# Minibinder swaps against a Lactobacillaceae 5-nitroimidazole resistance protein

The target is the 5-nitroimidazole antibiotic resistance protein from Lactobacillaceae.

Target sequence: MSKQDTVTDIPTINHVLDQCETIHLGLRDGERVYVVPVHFAYEEHQGHYTFYFHGGPHGRRYELVKKTHYAAFELNSGQQLRDGGSIACNWSANYASVLGEGHVDLLESNQDKLAALKLMMKQYTGRTDFEFPEEHLQYVQVYKLTATELSCRVHRKK

Starting minibinder: MARELTLEEKFDVVLYWGNLFATPEELREDVEFARRLIAGDPDAIRAFDEFVEDNERRERAAQ

Modelled complex:
């Protein structure tokens, strides 16, 4: 990938993230690496990125986060081929991606869980008027990934 | 947050989030976990109970 595809402009990075539905997490399991796609929400404050995702009372993700508290991640907006007709080099692909890694915490307080869940609903539905019964929050796990590294690449036709 | 949910309500909460915030693979995993709970799988029950206790412990510590 060429250096000129690298994006550092925060509004452009956020635009890319707004187009993504899935974050792909890389979690270490000893010598093995576990990759899992999850739905997410994010926040950005002065170039510092935080991602939120959810999980239930089971599975490898919950256990690995409790052990490692760290994850790598990738997001992409999907690839769109541009038709170049009969000449192969006229074909091109547009794409955007964000890669990074960071610390993963299990949210502790119901208030923090509620705030993150509302953000996820806003990102997916555009609405902010959902009710979250307090008694449900103890049966939900919300994760917070604080990015320590993040890079963005955008490739559009030349 | 006083009320303890019934077992059926606990399943509903798990499956609600699985339908809403889950990828297809996560949804499949959530459904399989729910089936194991309904069938009385002791490993699934233990995992569920530990998850809830961990959450309660963390909530108490955050207060």
């Amino acid at each position: 990938m060429s250096k000129q595809d690298t994006v550092t402009d925060i509004p452009t990075i956020n635009h890319v993230l707004d187009q993504c539905e899935t974050i792909h997490l890389g979690l270490r399991d000893g010598e093995r690496v576990y990759v899992v796609p999850v739905h997410f929400a994010y926040e950005e404050h002065q170039g510092h990125y935080t991602f939120y995702f959810h999980g239930g009372p089971h599975g490898r993700r919950y256990e690995l986060v409790k052990k490692t508290h760290y994850a790598a991640f990738e997001l992409n907006s999907g690839q769109q081929l541009r038709d170049g007709g009969s000449i192969a080099c006229n074909w091109s692909a547009n794409y955007a991606s964000v890669l990074g890694e960071g610390h993963v915490d299990l949210l502790e307080s119901n208030q923090d869980k509620l705030a993150a869940l509302k953000l996820m609903m806003k990102q997916y539905t555009g609405r902010t008027d959902f009710e979250f019964p307090e008694e449900h929050l103890q049966y939900v796990q919300v994760y917070k990934l604080t990015a320590t590294e993040l890079s963005c690449r955008v490739h559009r036709k030349k | 947050m006083a009320r303890e949910l019934t077992l059926e309500e606990k399943f509903d909460v798990v499956l609600y989030w699985g339908n809403l915030f889950a990828t297809p693979e996560e949804l499949r995993e959530d459904v399989e976990f729910a089936r194991r709970l309904i069938a009385g799988d002791p490993d699934a029950i233990r995992a569920f109970d530990e998850f809830v206790e961990d959450n309660e412990r963390r909530e108490r510590a955050a207060q």

All structures and binding outcomes here come from a computer model's assessment of the interface, not from measurement.

## Design 1: p.Phe21Ser and p.Glu56Ser

The binder's loop residue Phe21 rests against target His54, Leu117, Met120 and Met121, while the backbone of Glu56, in helix 3, hydrogen-bonds to target Gln138. With serine at both positions, computed binding goes down, and the starting sequence remains the working design. No reliable pose emerges, but serine is probably too small and polar for the greasy patch under Phe21.

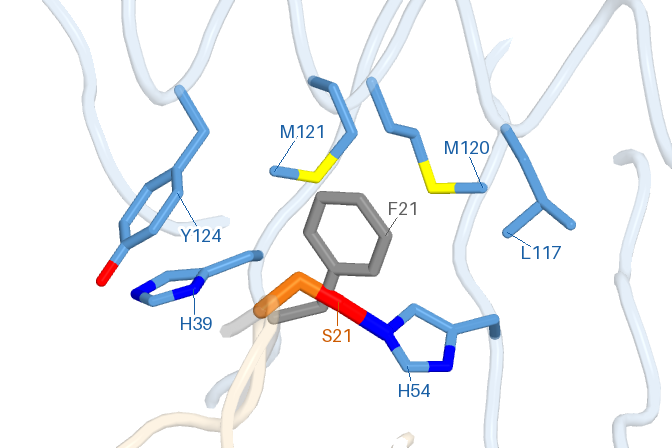
The p.Phe21Ser swap near target Leu117, Met120 and Met121, with the old side chain gray, the new one orange and target residues blue. Each close-up shows one of several predicted models, with close polar atoms joined by dashes; a bond that most other predictions lack is treated as absent in the text.

## Design 2: p.Glu56Arg and p.Glu59His

In helix 3, binder Glu56 bonds through its backbone to target Gln138, and Glu59 hydrogen-bonds to the backbone of target Asn110. The pair of swaps is predicted to be advantageous and enters the working design. Arg56 bonds to Gln138, while His59 keeps the Asn110 contacts and adds a backbone-to-backbone bond with target Glu108. Shedding negative charge near that glutamate may also help.

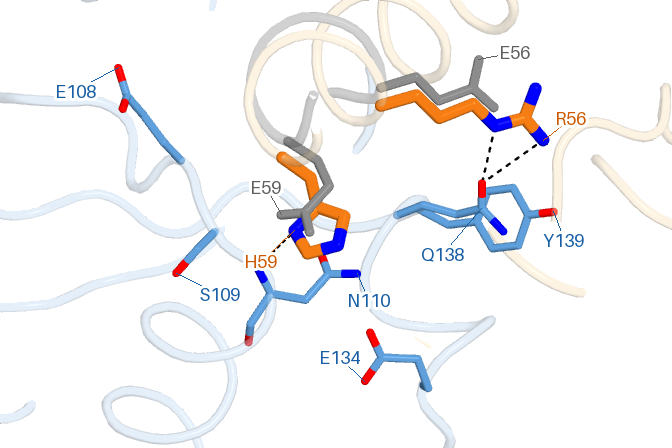
The p.Glu59His and p.Glu56Arg swaps with target Glu108, Asn110 and Gln138.

## Design 3: p.Asp54Ala and p.Arg58Leu

On the binder's helix 3, Asp54 grazes target Tyr62 and Lys66, and Arg58 lies against target Leu106 and Glu108. Computed binding goes down sharply, so neither swap is kept. The model cannot place this variant with confidence. Both old residues face an opposite charge, and losing that attraction is a plausible cause.

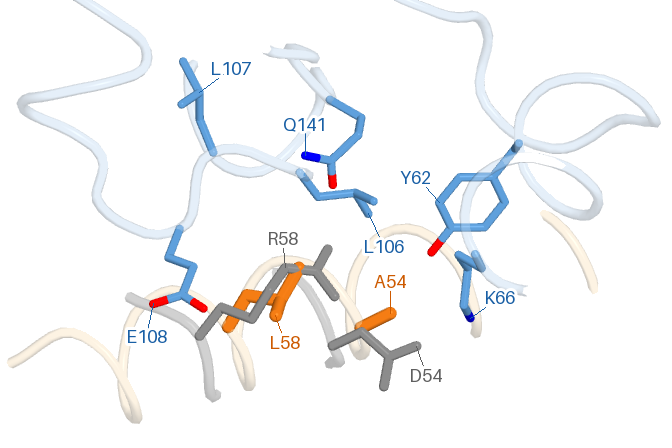
The p.Arg58Leu and p.Asp54Ala swaps with target Tyr62, Lys66, Leu106 and Glu108.

## Design 4: p.Gly18Ala and p.Asn55Ser

Binder Gly18, in helix 1, has no lasting target contact, whereas Asn55, in helix 3, bonds to the backbone of target Gln138 and Val140. Together the swaps are predicted to be strongly advantageous, and both carry forward. Ser55 keeps Gln138 and trades the Val140 bond for one to target Lys113. Ala18 stays off the target but may steady its helix, as alanine favors helices more than glycine does. Either swap could drive the gain.

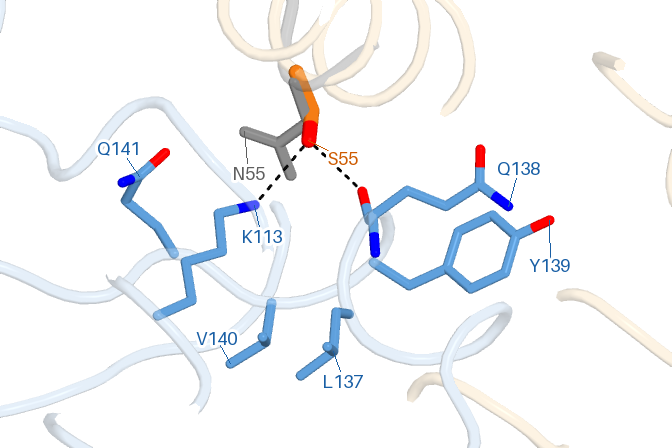
The p.Asn55Ser swap beside target Lys113, Gln138 and Val140.

## Design 5: p.Phe33Tyr and p.Val52Tyr

Phe33 in the binder's helix 2 meets target His58, and Val52 in helix 3 meets target Tyr139. Two tyrosines here are predicted to be very damaging, leaving the working design unchanged. With no dependable pose, crowding from the much larger residue at position 52 is only a guess.

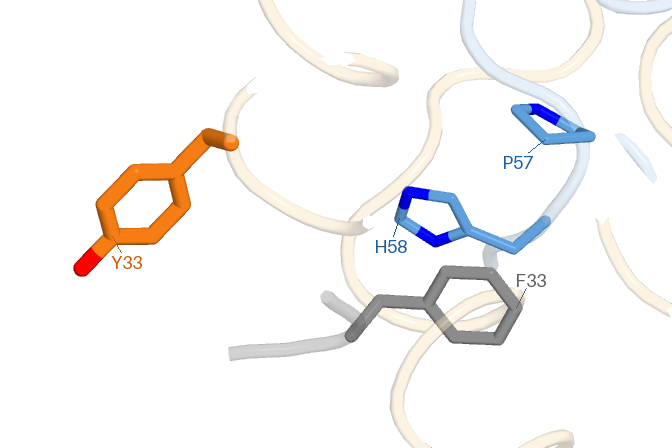
The p.Phe33Tyr swap, overlaid on the earlier design's pose, with target Pro57 and His58.

## Design 6: p.Trp17Glu and p.His59Arg

Binder Trp17, in helix 1, nestles among target Leu117, Phe132, His136, Leu137, Tyr139 and Val140 and bonds to the His136 backbone. Binder His59 engages target Glu108 and Asn110. Computed binding falls steeply, and the swaps are dropped. The pose is uncertain, but replacing a large aromatic ring with a charge in this mostly nonpolar pocket is likely costly.

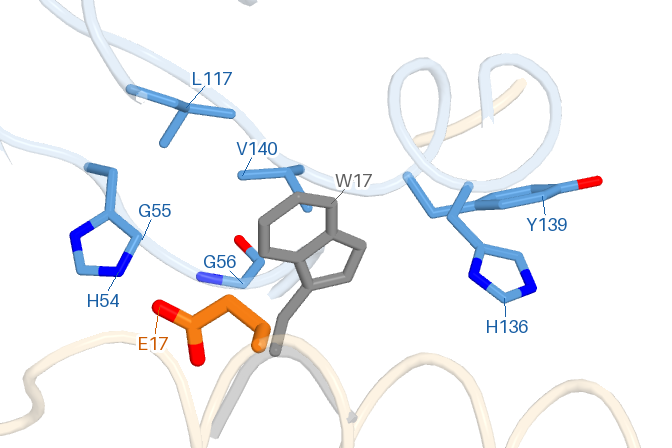
The p.Trp17Glu swap among target Leu117, His136, Tyr139 and Val140.

## Design 7: p.Phe21Val and p.Gln63Thr

Binder Phe21 now contacts target His39, Met121 and Tyr124, and the terminal Gln63 brushes target Ser109 and Gln111. This combination is predicted to be highly damaging and is set aside. Val21 touches target His39, His54 and Met120, but the backbone bonds from binder position 21 to His39 and from binder Leu20 to His54 disappear. Thr63 only skims Gln111. A short, beta-branched side chain may seat the loop poorly.

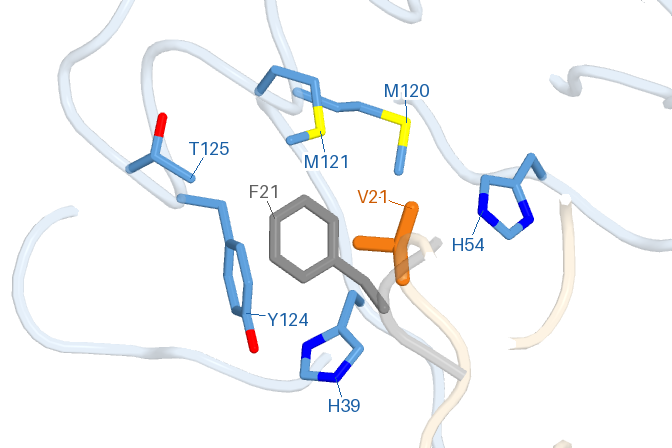
The p.Phe21Val swap with target His39, His54, Met120 and Tyr124.

## Design 8: p.Asp30Met and p.Phe51Ala

Binder Asp30, in helix 2, hydrogen-bonds to target His58, while Phe51, in helix 3, covers target Pro57, Tyr62, Tyr139, Val140 and Gln141. Computed binding goes far down, and the working design stands. Met30 loses the bond and just reaches target Gly56. Ala51 contacts His58, Tyr62 and, through its backbone, Gln141. Both the missing polar bond and the space vacated by the ring could contribute.

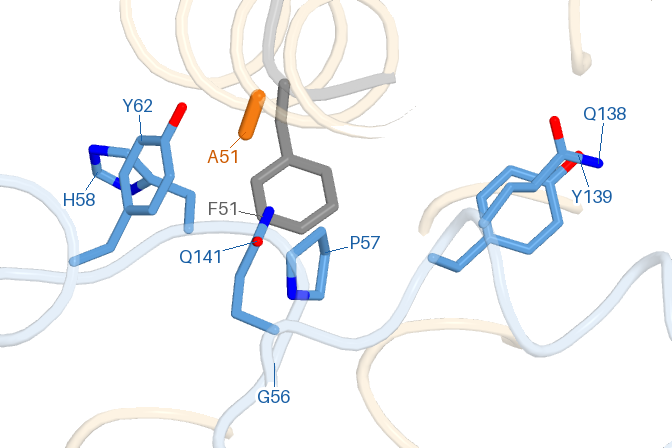
The p.Phe51Ala swap with target Pro57, Tyr62, Tyr139 and Gln141.

## Design 9: p.Leu5Phe and p.Ala22Ile

Both binder positions lie in loops, Leu5 against target Tyr139 and Ala22 at the edge of target His39. Enlarging them is predicted to be severely damaging, so neither swap stays. The extra bulk may not fit, though there is no trustworthy pose to confirm it.

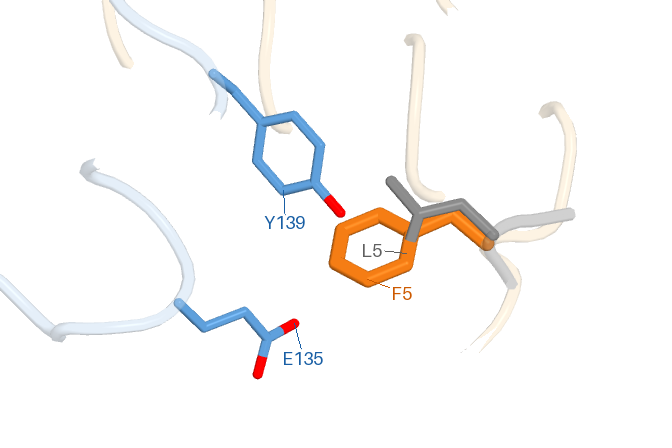
The p.Leu5Phe swap near target Glu135 and Tyr139.

## Design 10: p.Tyr16Gln and p.Leu20Trp

Binder Tyr16, in helix 1, leans on target His136. Leu20, in the following loop, contacts target His54 and Met121. Computed binding goes down, and the pair is not retained. Trp20 additionally reaches target Leu117, Met120 and Phe132, but Gln16 hardly meets His136, which binder Val13 also lets go. Losses along helix 1 may outweigh the wider loop contact, or tryptophan may be too large.

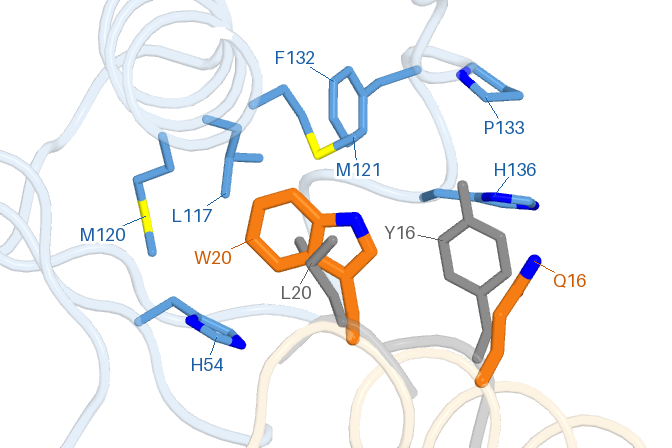
The p.Leu20Trp and p.Tyr16Gln swaps with target His54, Met121, Phe132 and His136.

## Design 11: p.Leu5Pro and p.Phe48Leu

Binder Leu5 and Phe48 both touch target Tyr139, and Phe48, in helix 3, also meets target Pro57. A large drop in computed binding keeps these swaps out of the working design. Leu48 retains both partners, while Pro5 nearly loses Tyr139. Binder Tyr16, Leu20 and Phe21 each lose an interaction as new ones form elsewhere, suggesting a less favorable seating.

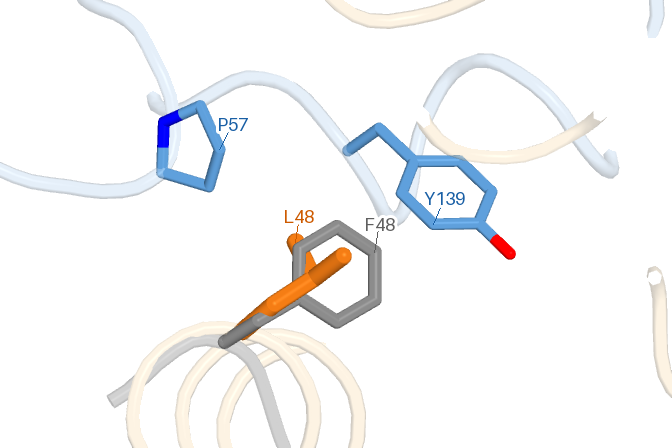
The p.Phe48Leu swap with target Pro57 and Tyr139.

## Design 12: p.Tyr16Leu and p.Phe51Trp

Binder Tyr16 lies on target His136, and Phe51 fills the site lined by target Pro57, Tyr62 and Tyr139. The swaps are predicted to be very damaging and are discarded. No convincing pose results. Tryptophan may overfill the site, and leucine may substitute poorly for a flat ring against histidine.

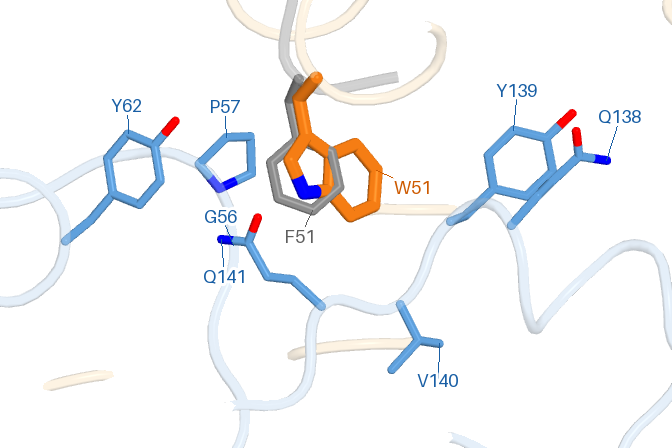
The p.Phe51Trp swap among target Pro57, Tyr62 and Tyr139.

## Design 13: p.Leu20Phe and p.Phe21Leu

These swaps transpose two binder loop residues: Leu20, on target His54 and Met121, and Phe21, on target His39, Met121 and Tyr124. Computed binding goes up, making this the working design. Phe20 adds target Leu117 and Phe132, Leu21 contacts target His39, Met120 and Met121, and both keep their backbone hydrogen bonds. The ring seems to reach more of the hydrophobic patch from position 20, while leucine keeps position 21 filled.

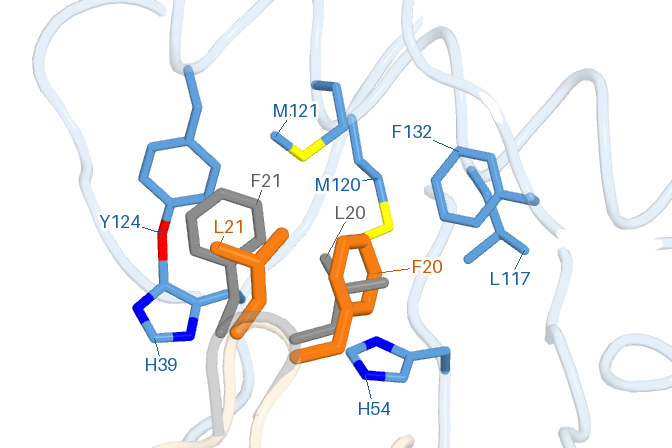
The p.Phe21Leu and p.Leu20Phe swaps with target His39, His54, Leu117, Met121 and Phe132.

## Design 14: p.Asn19Arg and p.Ala22Gly

Binder Asn19, in helix 1, has no consistent target partner, and Ala22 only brushes target His39. The model predicts the pair to be advantageous, and both swaps join the working design. Neither new residue gains a contact, and binder Thr23 loses target Pro37 and Val38, so the contacts do not explain the improvement.

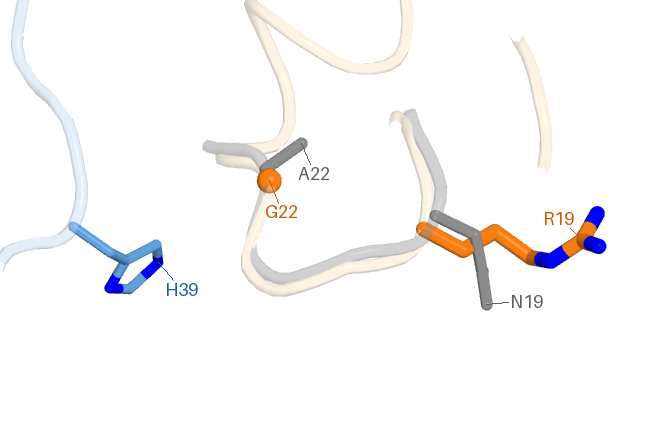
The p.Ala22Gly and p.Asn19Arg swaps with target His39.

## Design 15: p.Arg3Ile and p.Val14Ala

Arg3, in the binder's opening loop, forms a salt bridge with target Glu135, and Val14, in helix 1, sits against target Pro57. Computed binding goes down markedly, and both old residues stay. Ile3 has no stable target contact, and Ala14 scarcely reaches Pro57. The lost charge pair and looser packing may share the blame.

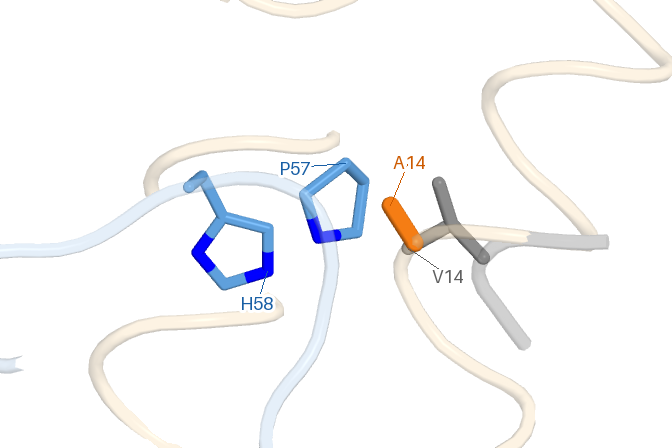
The p.Val14Ala swap near target Pro57 and His58.

## Design 16: p.Ile38Arg and p.His59Glu

Binder Ile38, in helix 2, makes no regular target contact, while His59 bonds to the backbone of target Glu108 and Asn110. These swaps are predicted to be strongly damaging and are not adopted. Glu59 keeps Asn110 but lacks the Glu108 bond, mirroring design 2, and binder Arg58 loses its bond to target Tyr62. Repulsion from Glu108 is plausible, although Arg38, still off the target, could also unsettle the binder's fold.

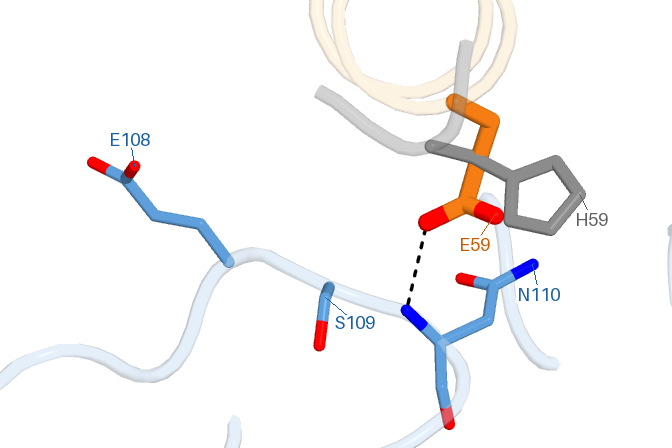
The p.His59Glu swap with target Glu108, Ser109 and Asn110, the old binder overlaid on the new pose.

## Design 17: p.Phe33Val and p.Ala47Glu

Binder Phe33 rests on target His58, and Ala47, in helix 3, lightly touches target Pro57. Computed binding drops a long way, so the working design is unchanged. Val33 still meets His58, but Glu47 finds no partner. Binder Val14 loses Pro57 and Trp17 loses target Leu137 and Tyr139, hinting at a shift in how the helices sit.

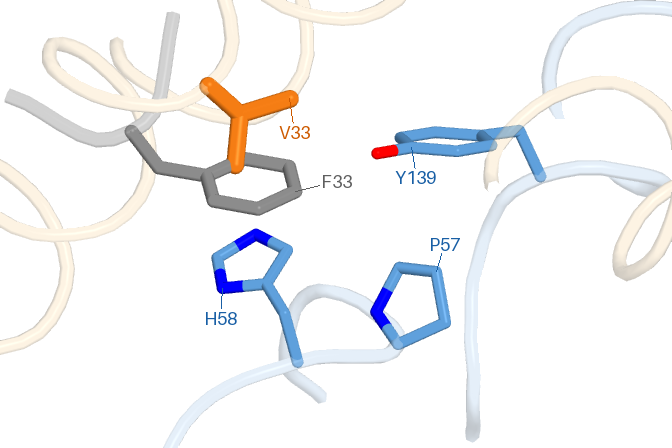
The p.Phe33Val swap with target Pro57, His58 and Tyr139.

## The combined swaps and what the target wants

Design 14 is the best overall, with predicted binding far above the start and a confidently modelled interface. It carries p.Gly18Ala, p.Asn19Arg, p.Leu20Phe, p.Phe21Leu, p.Ala22Gly, p.Asn55Ser, p.Glu56Arg and p.Glu59His.

Final sequence: MARELTLEEKFDVVLYWARFLGTPEELREDVEFARRLIAGDPDAIRAFDEFVEDSRRRHRAAQ

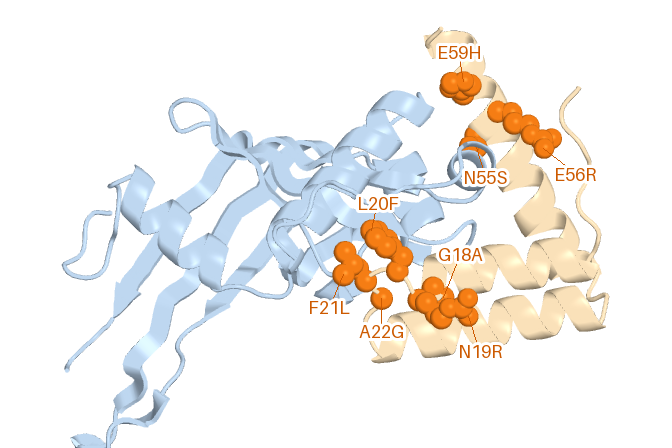
The whole final complex, with the target pale blue, the binder pale orange and side chains that differ from the start as orange spheres.

Because every swap comes paired with another, preferences at single positions are inferences. The predictions favor a hydrophobic center on the binder: Trp17 and Phe20 against target Leu117 and Phe132, Leu21 beside target Met120, and Phe48 and Phe51 against target Pro57 and Tyr139. Binder Leu5, Val14, Tyr16, Phe33 and Val52 supply the surrounding packing.

Around that center, they favor polar partners: binder Arg3 for target Glu135, Asp30 for target His58, Ser55 and Arg56 for target Gln138, and Arg58 and His59 near target Glu108. Binder Ala18, Arg19 and Gly22 accompany gains despite little or no target contact.

The predictions disfavor small or charged replacements at binder positions 17, 21 and 51, an acid at 59, and extra bulk at 5, 22, 51 or 52. Nonpolar side chains appear to do best when their size matches the site, since touching more of the target does not by itself raise computed binding.